Target, an HD domain-containing protein from Actinomycetes: MELVAWAYGVAQGLLQAPLPRRWAHVQGVAEQARRSAVLFGDDGDLVVAVAVLHDVGYAPDIAETGFHPLDGARHLRAIGAPDRLVHLVAHHSCAVLEAELRGLSDELAEFEDEKTPLRDALWWADMTTTPDGTRTTITDRVAEIQQRYGPEDLVSCFIRWAWPELLGAVERTNERLEAAGIGQS

Starting design, a 70-residue minibinder: MSARERAEELLRELRRALREDDLERARAILRELQRLLKENPEDKRYIKEIIREAARAIDAYKPRRGMEPW

Here is the predicted structure of the unmutated complex.
Amino acid sequence: MELVAWAYGVAQGLLQAPLPRRWAHVQGVAEQARRSAVLFGDDGDLVVAVAVLHDVGYAPDIAETGFHPLDGARHLRAIGAPDRLVHLVAHHSCAVLEAELRGLSDELAEFEDEKTPLRDALWWADMTTTPDGTRTTITDRVAEIQQRYGPEDLVSCFIRWAWPELLGAVERTNERLEAAGIGQS
Amino acid sequence: MSARERAEELLRELRRALREDDLERARAILRELQRLLKENPEDKRYIKEIIREAARAIDAYKPRRGMEPW
């Protein structure tokens, strides 16, 4: 509980004033991640905390490279966040492929990429939450991204490249939730 | 022309494209820079820095088109 309260406080302080829509988004991602927390026992608080913190790298007070997974992870490490939380923020939603397109692969590699059900749940929560923090499907989420950005934008290229990995995380998480009798989407 | 000189030329052209509100051209130039990086591994550190500047320039331009974080 202290970890989650701390995470919300940090995210609110960095995002609410300068990026209110992003603040709404990360709260929605955290609420979606909370639905999966029972899958992880003692790590249930971790998946919620990392969900609310995953986009702090957009905050103008901490942005340095302009690549939010990296900028966020570096800031969280600097303020003493648990290593696993830092690594999960760095690698959220297949960030390794976006880093390649931005010329930042070497820098992102300073953080470990766990390949775990908890990472899958983080990616699922992000990819099933709209920019406004409401629930959606990964299909609708990707369609909105590609329509808004157009096919040649770096973000659209990244999403097309990452699609198998993002879809895999979502499908595995949905299967785990169904097996546990929790729900859908 | 060396790969480094080509990368610098592309960045200048990308910045010009953005000043002319030609986002599509700027996107195409970034993809050319990404291709140049792959083709010139001996210059990768230099070309990566150019790519970082190009991506930041496009990111700073996008709010003028109403594009917020994904």

The site on the target has three main parts: a stretch from L101 to E107 that ends in two acidic residues, a patch formed by E152, D153 and L154, and a hydrophobic pocket lined by M127, I145, Y149, V155, F158 and I159. Helices 2 and 3 of the binder lie against the first two. Its C-terminal loop runs past target R21, R22 and Y58 and ends in the pocket. All structures and outcomes here are computational predictions, with no affinity measurements behind them. Each candidate is made from the incumbent, the best design so far, and is compared with it.

The first candidate changes W to F at position 70, the end of the binder's loop, and predicted affinity is much lower. The tryptophan rests against target M127, I145, Y149, V155, F158 and I159, while its backbone hydrogen-bonds to R141 and Y149. Phenylalanine keeps only the packing with I145, V155 and F158, and its backbone trades R141 for R22. The smaller ring probably underfills the pocket, and added packing between binder R31 and target E152 does not compensate.

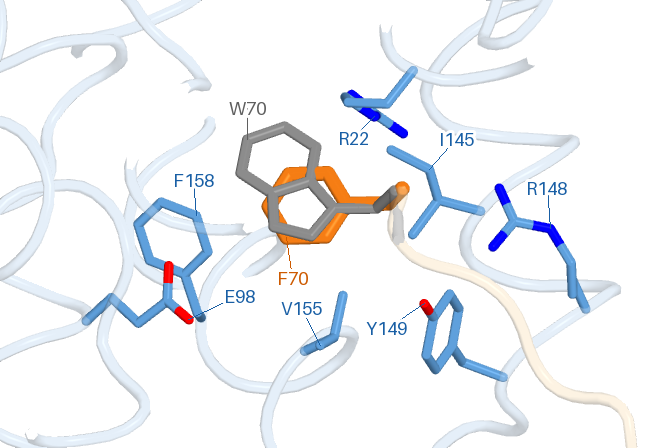
W to F at position 70, with the old side chain in gray, the new one in orange and target residues, including R22, I145, Y149, V155 and F158, in blue. These views use one predicted model apiece and draw its polar contacts as dashes; the text follows the consensus of the predictions, so the two can differ.

Two mutations in helix 3, K to F at position 48 and R to Q at position 52, together give a large predicted loss. In the incumbent, K48 lies against target G103 and forms a salt bridge with D106. Binder R52 hydrogen-bonds to the G103 backbone, touches L104 and pairs with E107. The candidate gives up two positive charges beside this acidic stretch and cannot be placed reliably on the target. This comparison alone does not show which mutation is responsible.

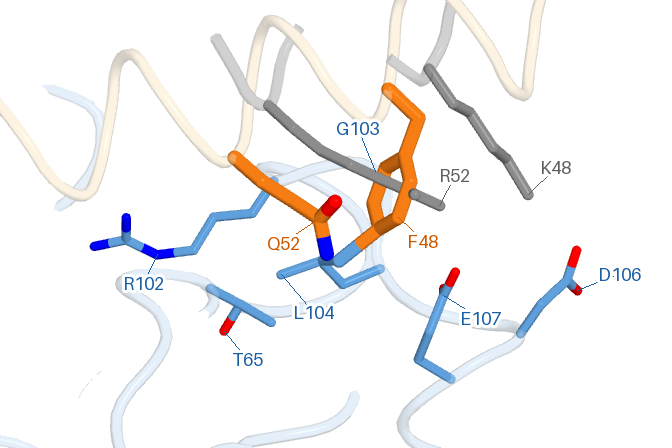
K to F at position 48 and R to Q at position 52, near target G103, L104, D106 and E107.

Changing E to R at position 68, in the loop, is expected to reduce affinity sharply. The glutamate forms a salt bridge with target R21, and its backbone hydrogen-bonds to R148 and Y149. No dependable binding mode emerges with arginine, plausibly because the charge reversal turns attraction to R21 into repulsion.

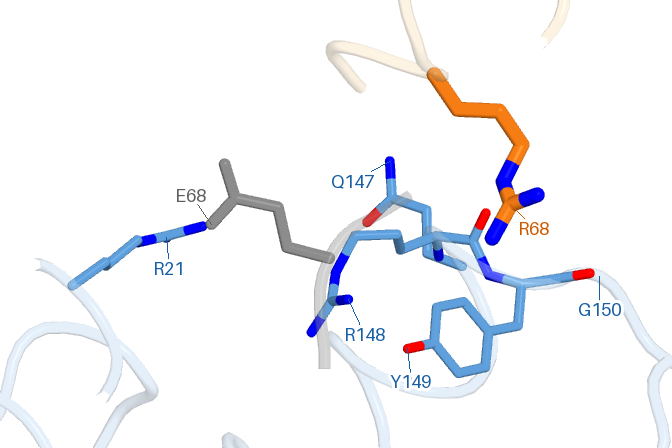
E to R at position 68, overlaid on the incumbent's pose, with target R21, R148 and Y149.

With P to E at position 69, the candidate ranks far lower. This loop proline sits against target Y58 and makes a backbone hydrogen bond to R22, whereas the mutant's placement is uncertain. Proline offers a compact nonpolar ring and restricts the backbone, so it may both suit Y58 and steer the neighboring binder W70 into its pocket.

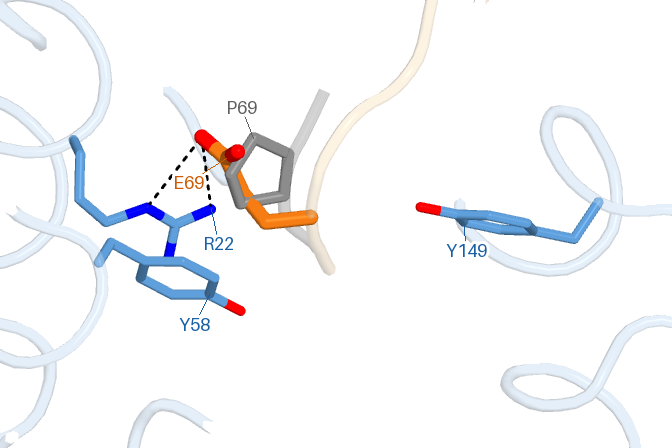
P to E at position 69, beside target R22, Y58 and Y149.

The mutation W to R at position 70 is expected to hurt badly. Where tryptophan spans the pocket formed by target M127, I145, F158 and their neighbors, arginine yields no well-defined complex. A charged, flexible chain is likely a poor match for these nonpolar walls. Taken with the phenylalanine result, this suggests that the pocket rewards both size and hydrophobic surface.

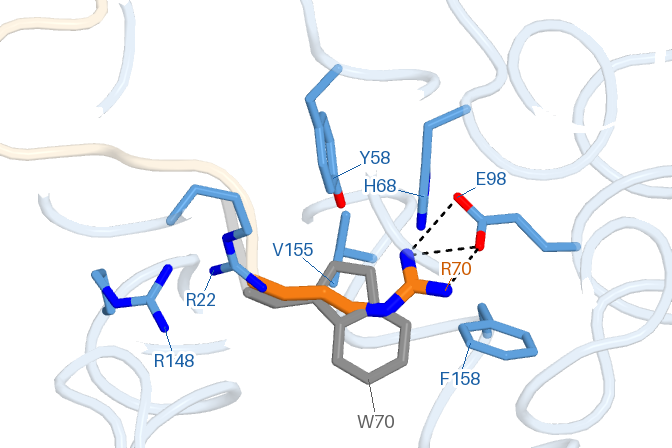
W to R at position 70, among target R22, Y58, E98, V155 and F158.

Predicted affinity is also far lower for K to V at position 62, in helix 3. The lysine forms a salt bridge with target D153, and the valine candidate has no trustworthy pose. The lost charge may contribute, but valine is also short, β-branched and unfavorable in helices, so the result does not establish that the salt bridge is required.

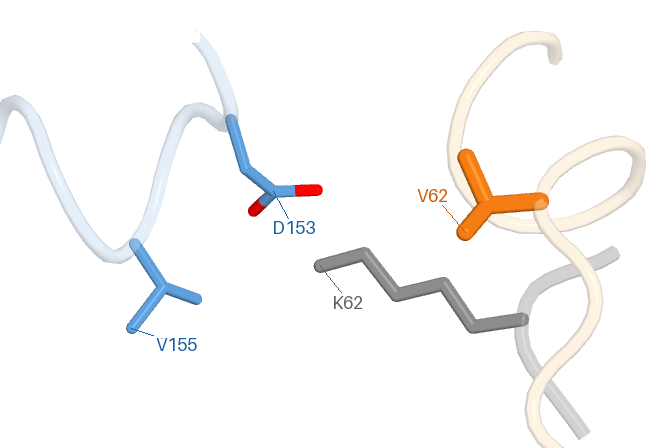
K to V at position 62, with target D153 and V155.

Mutating R to F at position 52 produces a large predicted loss. Phenylalanine can reproduce neither the arginine's hydrogen bond to the target G103 backbone nor its salt bridge with E107, and the way this candidate docks is unresolved. A reasonable inference is that a rigid, nonpolar ring is ill suited to a spot where the target presents a polar backbone group.

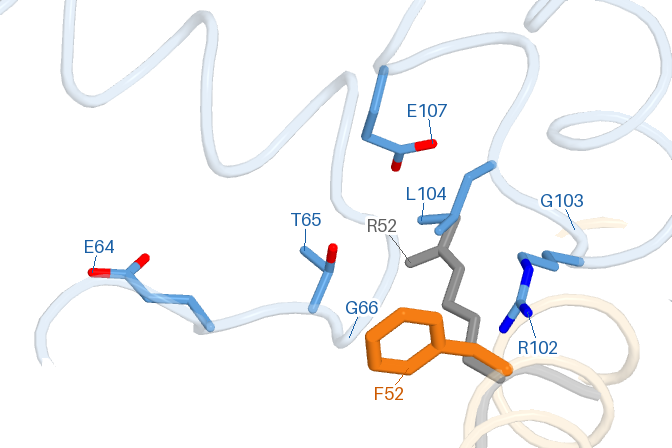
R to F at position 52, superimposed on the incumbent's pose, with target G103, L104 and E107.

A candidate carrying I to V at position 50, in helix 3, ranks higher. Neither residue makes a persistent contact with the target, so the interface contacts do not explain the gain. Shortening the side chain by one carbon may adjust the binder's own packing, though this is conjecture. The candidate becomes the incumbent, and V50 is carried forward.

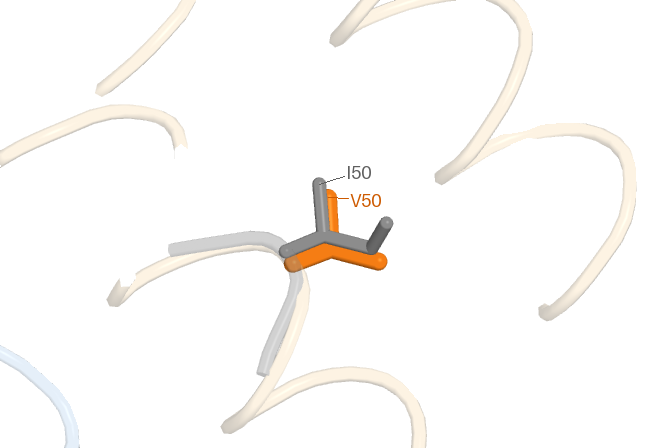
I to V at position 50, with no target residue near enough to draw.

Combining I to V at position 51 with K to L at position 62 leaves predicted affinity about the same. In helix 3, valine lies against target R102 just as isoleucine does, while leucine gives up the D153 salt bridge and only grazes Y149 and D153. Elsewhere, binder K44 and K48 gain salt bridges with target D106 and E107, respectively, and binder M67 gains contact with target R148. These additions may offset the lost pair, and leucine may suit the helix better than valine does at position 62. Neither mutation is kept.

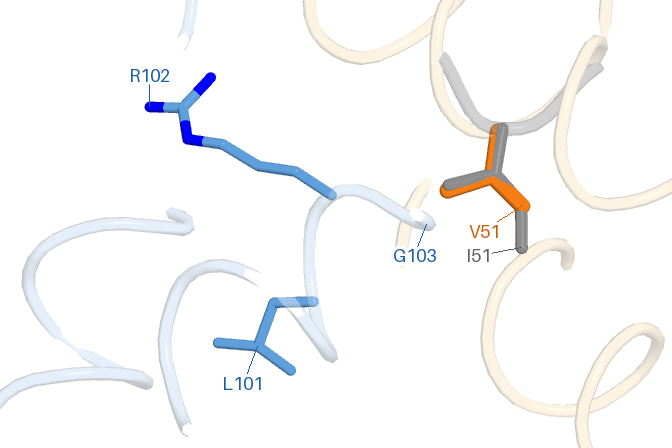
I to V at position 51, next to target L101, R102 and G103.

The change of P to F at position 69 is expected to reduce affinity greatly. An aromatic ring might in principle replace the proline's contact with target Y58, but the candidate settles into no reliable arrangement. Since a charged and a hydrophobic replacement both fare poorly, the shape and backbone restraint of proline seem to matter more than polarity.

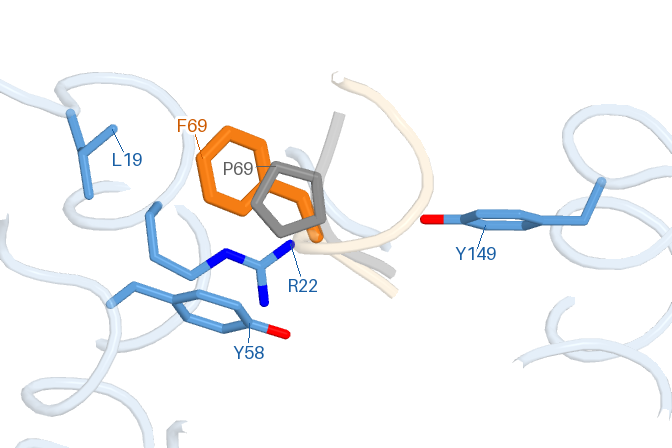
P to F at position 69, with target L19, R22, Y58 and Y149.

For K to Y at position 48, the predicted loss is large. Lysine contacts target G103 and pairs with D106, while the tyrosine candidate has no credible placement from which to read new contacts. Removing a positive charge beside the acidic stretch is a likely contributor, and the bulky ring may be hard to accommodate in this design.

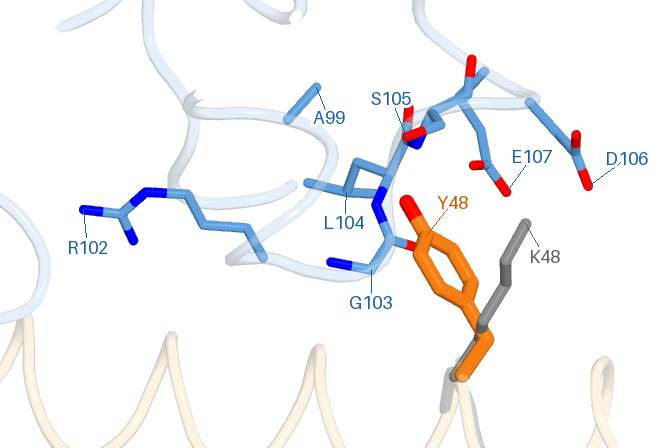
K to Y at position 48, laid onto the incumbent's pose, near target G103, S105, D106 and E107.

Pairing K to Y at position 62 with P to Q at position 69 gives a candidate that ranks much lower. It removes both the lysine that pairs with target D153 and the proline that meets target Y58, and its bound geometry is uncertain. The other results at position 69 suggest that losing proline could be enough, but the two effects cannot be separated.

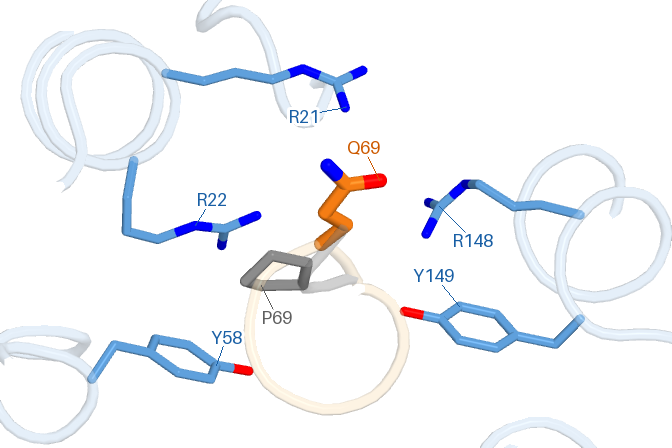
P to Q at position 69, surrounded by target R21, R22, Y58, R148 and Y149.

Changing R to S at position 56, in helix 3, is expected to hurt. The arginine only brushes target E64 and T65, and serine makes no lasting contact. Such light contacts explain little, although weaker long-range attraction to E64 or the lower helix propensity of serine could play a part. The incumbent retains R56.

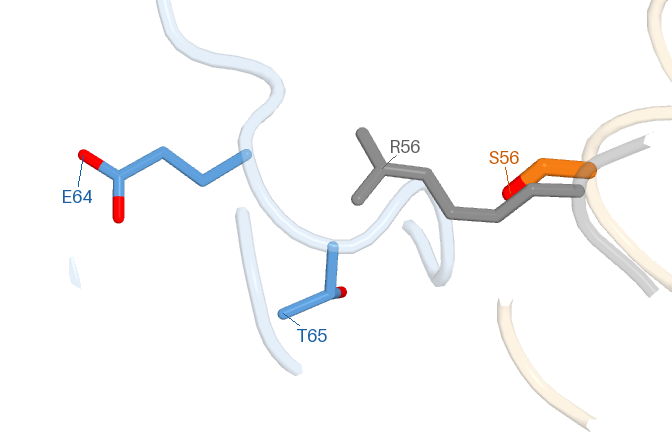
R to S at position 56, with target E64 and T65.

On its own, R to Q at position 52 brings a predicted gain. Glutamine preserves the hydrogen bond to the target G103 backbone and the packing against G103 and L104, losing only the salt bridge with E107. Set beside the phenylalanine result, this implies that the position needs a flexible hydrogen-bond donor more than a charge. It also points to F48 as the likelier cause of the loss when positions 48 and 52 change together, although that candidate lacks V50. Q52 joins V50 in the new incumbent.

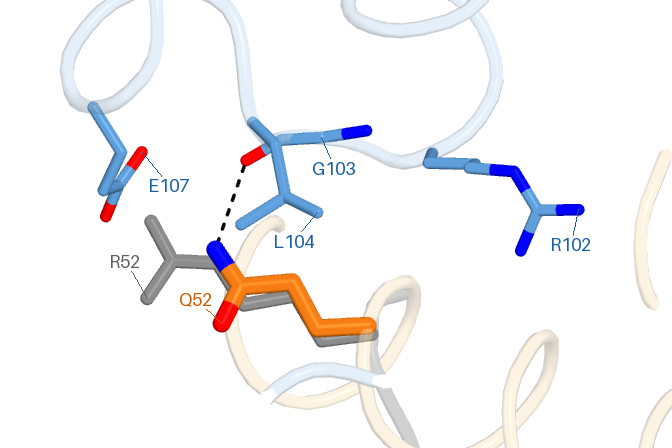
R to Q at position 52, alongside target R102, G103, L104 and E107.

Together, R to N at position 27 and A to V at position 55 are expected to enhance affinity. In helix 2, R27 hydrogen-bonds to the backbone of target Y149 and pairs with D153, whereas the shorter asparagine rests on E152. In helix 3, A55 scarcely reaches target R102 and L154, and valine packs against both. Binder Q34 also picks up packing with target L101, while binder R56 loses its contact with target T65. Valine may be filling a gap, but neither mutation is tested alone, so the gain belongs to the pair. Both are carried forward.

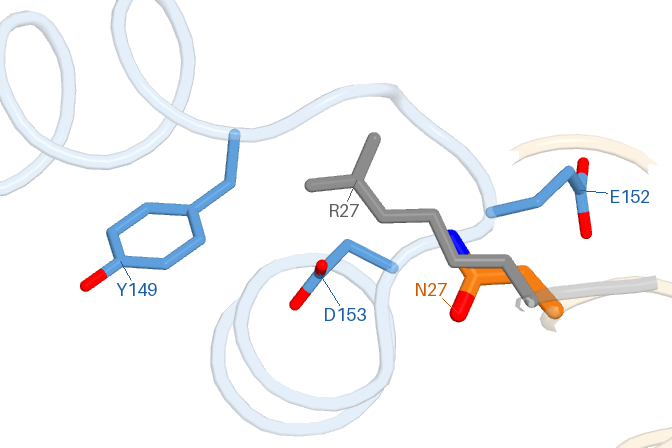
R to N at position 27, facing target Y149, E152 and D153.

When K to Y at position 48 is made in this updated incumbent, predicted affinity is lower. This time the contacts are defined: tyrosine hydrogen-bonds to target E100 and S105 and lies against E100, G103, S105 and D106, but the lysine's salt bridges with D106 and E107 are gone. Binder R45 takes up both acidic partners, and binder I51 gains contact with target G103, yet the candidate still falls short. A flexible positive charge at position 48 appears to be worth more than the ring's broader contact, and K48 stays.

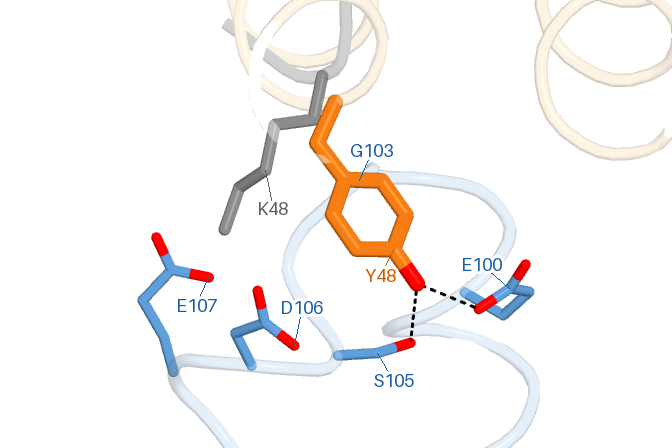
K to Y at position 48, with target E100, G103, S105, D106 and E107.

The best design overall carries N27, V50, Q52 and V55, ranks far higher than the start and has a confidently predicted interface: MSARERAEELLRELRRALREDDLERANAILRELQRLLKENPEDKRYIKEVIQEAVRAIDAYKPRRGMEPW

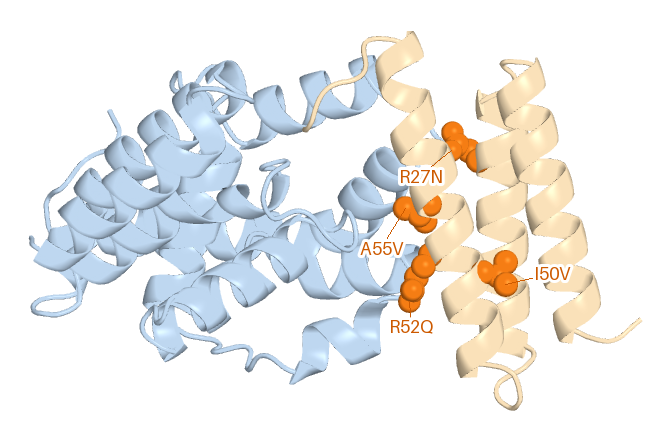
The whole final complex, with the target in pale blue, the binder in pale orange and the side chains that differ from the start as orange spheres.

Against this target, the predictions favor a binder loop that ends in an acidic residue at position 68 for target R21, a proline at 69 against Y58 and a tryptophan at 70 to fill the hydrophobic pocket. Every replacement tried at these positions comes with a large predicted loss. Along helix 3, they favor lysine at 48 for target D106 and E107, and a hydrogen-bond donor at 52 for the G103 backbone, with glutamine ahead of arginine. Valine at 55, against target R102 and L154, is favored in combination with asparagine at 27. Valine at 50 and arginine at 56 are also preferred, for reasons the contacts leave open.

The final modelled interface also uses salt bridges from binder R31, D59 and K62 to target E152, R102 and D153, respectively. Of these, only position 62 is varied, and it tolerates leucine when accompanied by V51. The predictions argue against valine at 62, aromatic rings at 48 or 52, a positive charge at 68, loss of the proline at 69, and a smaller or charged side chain at 70.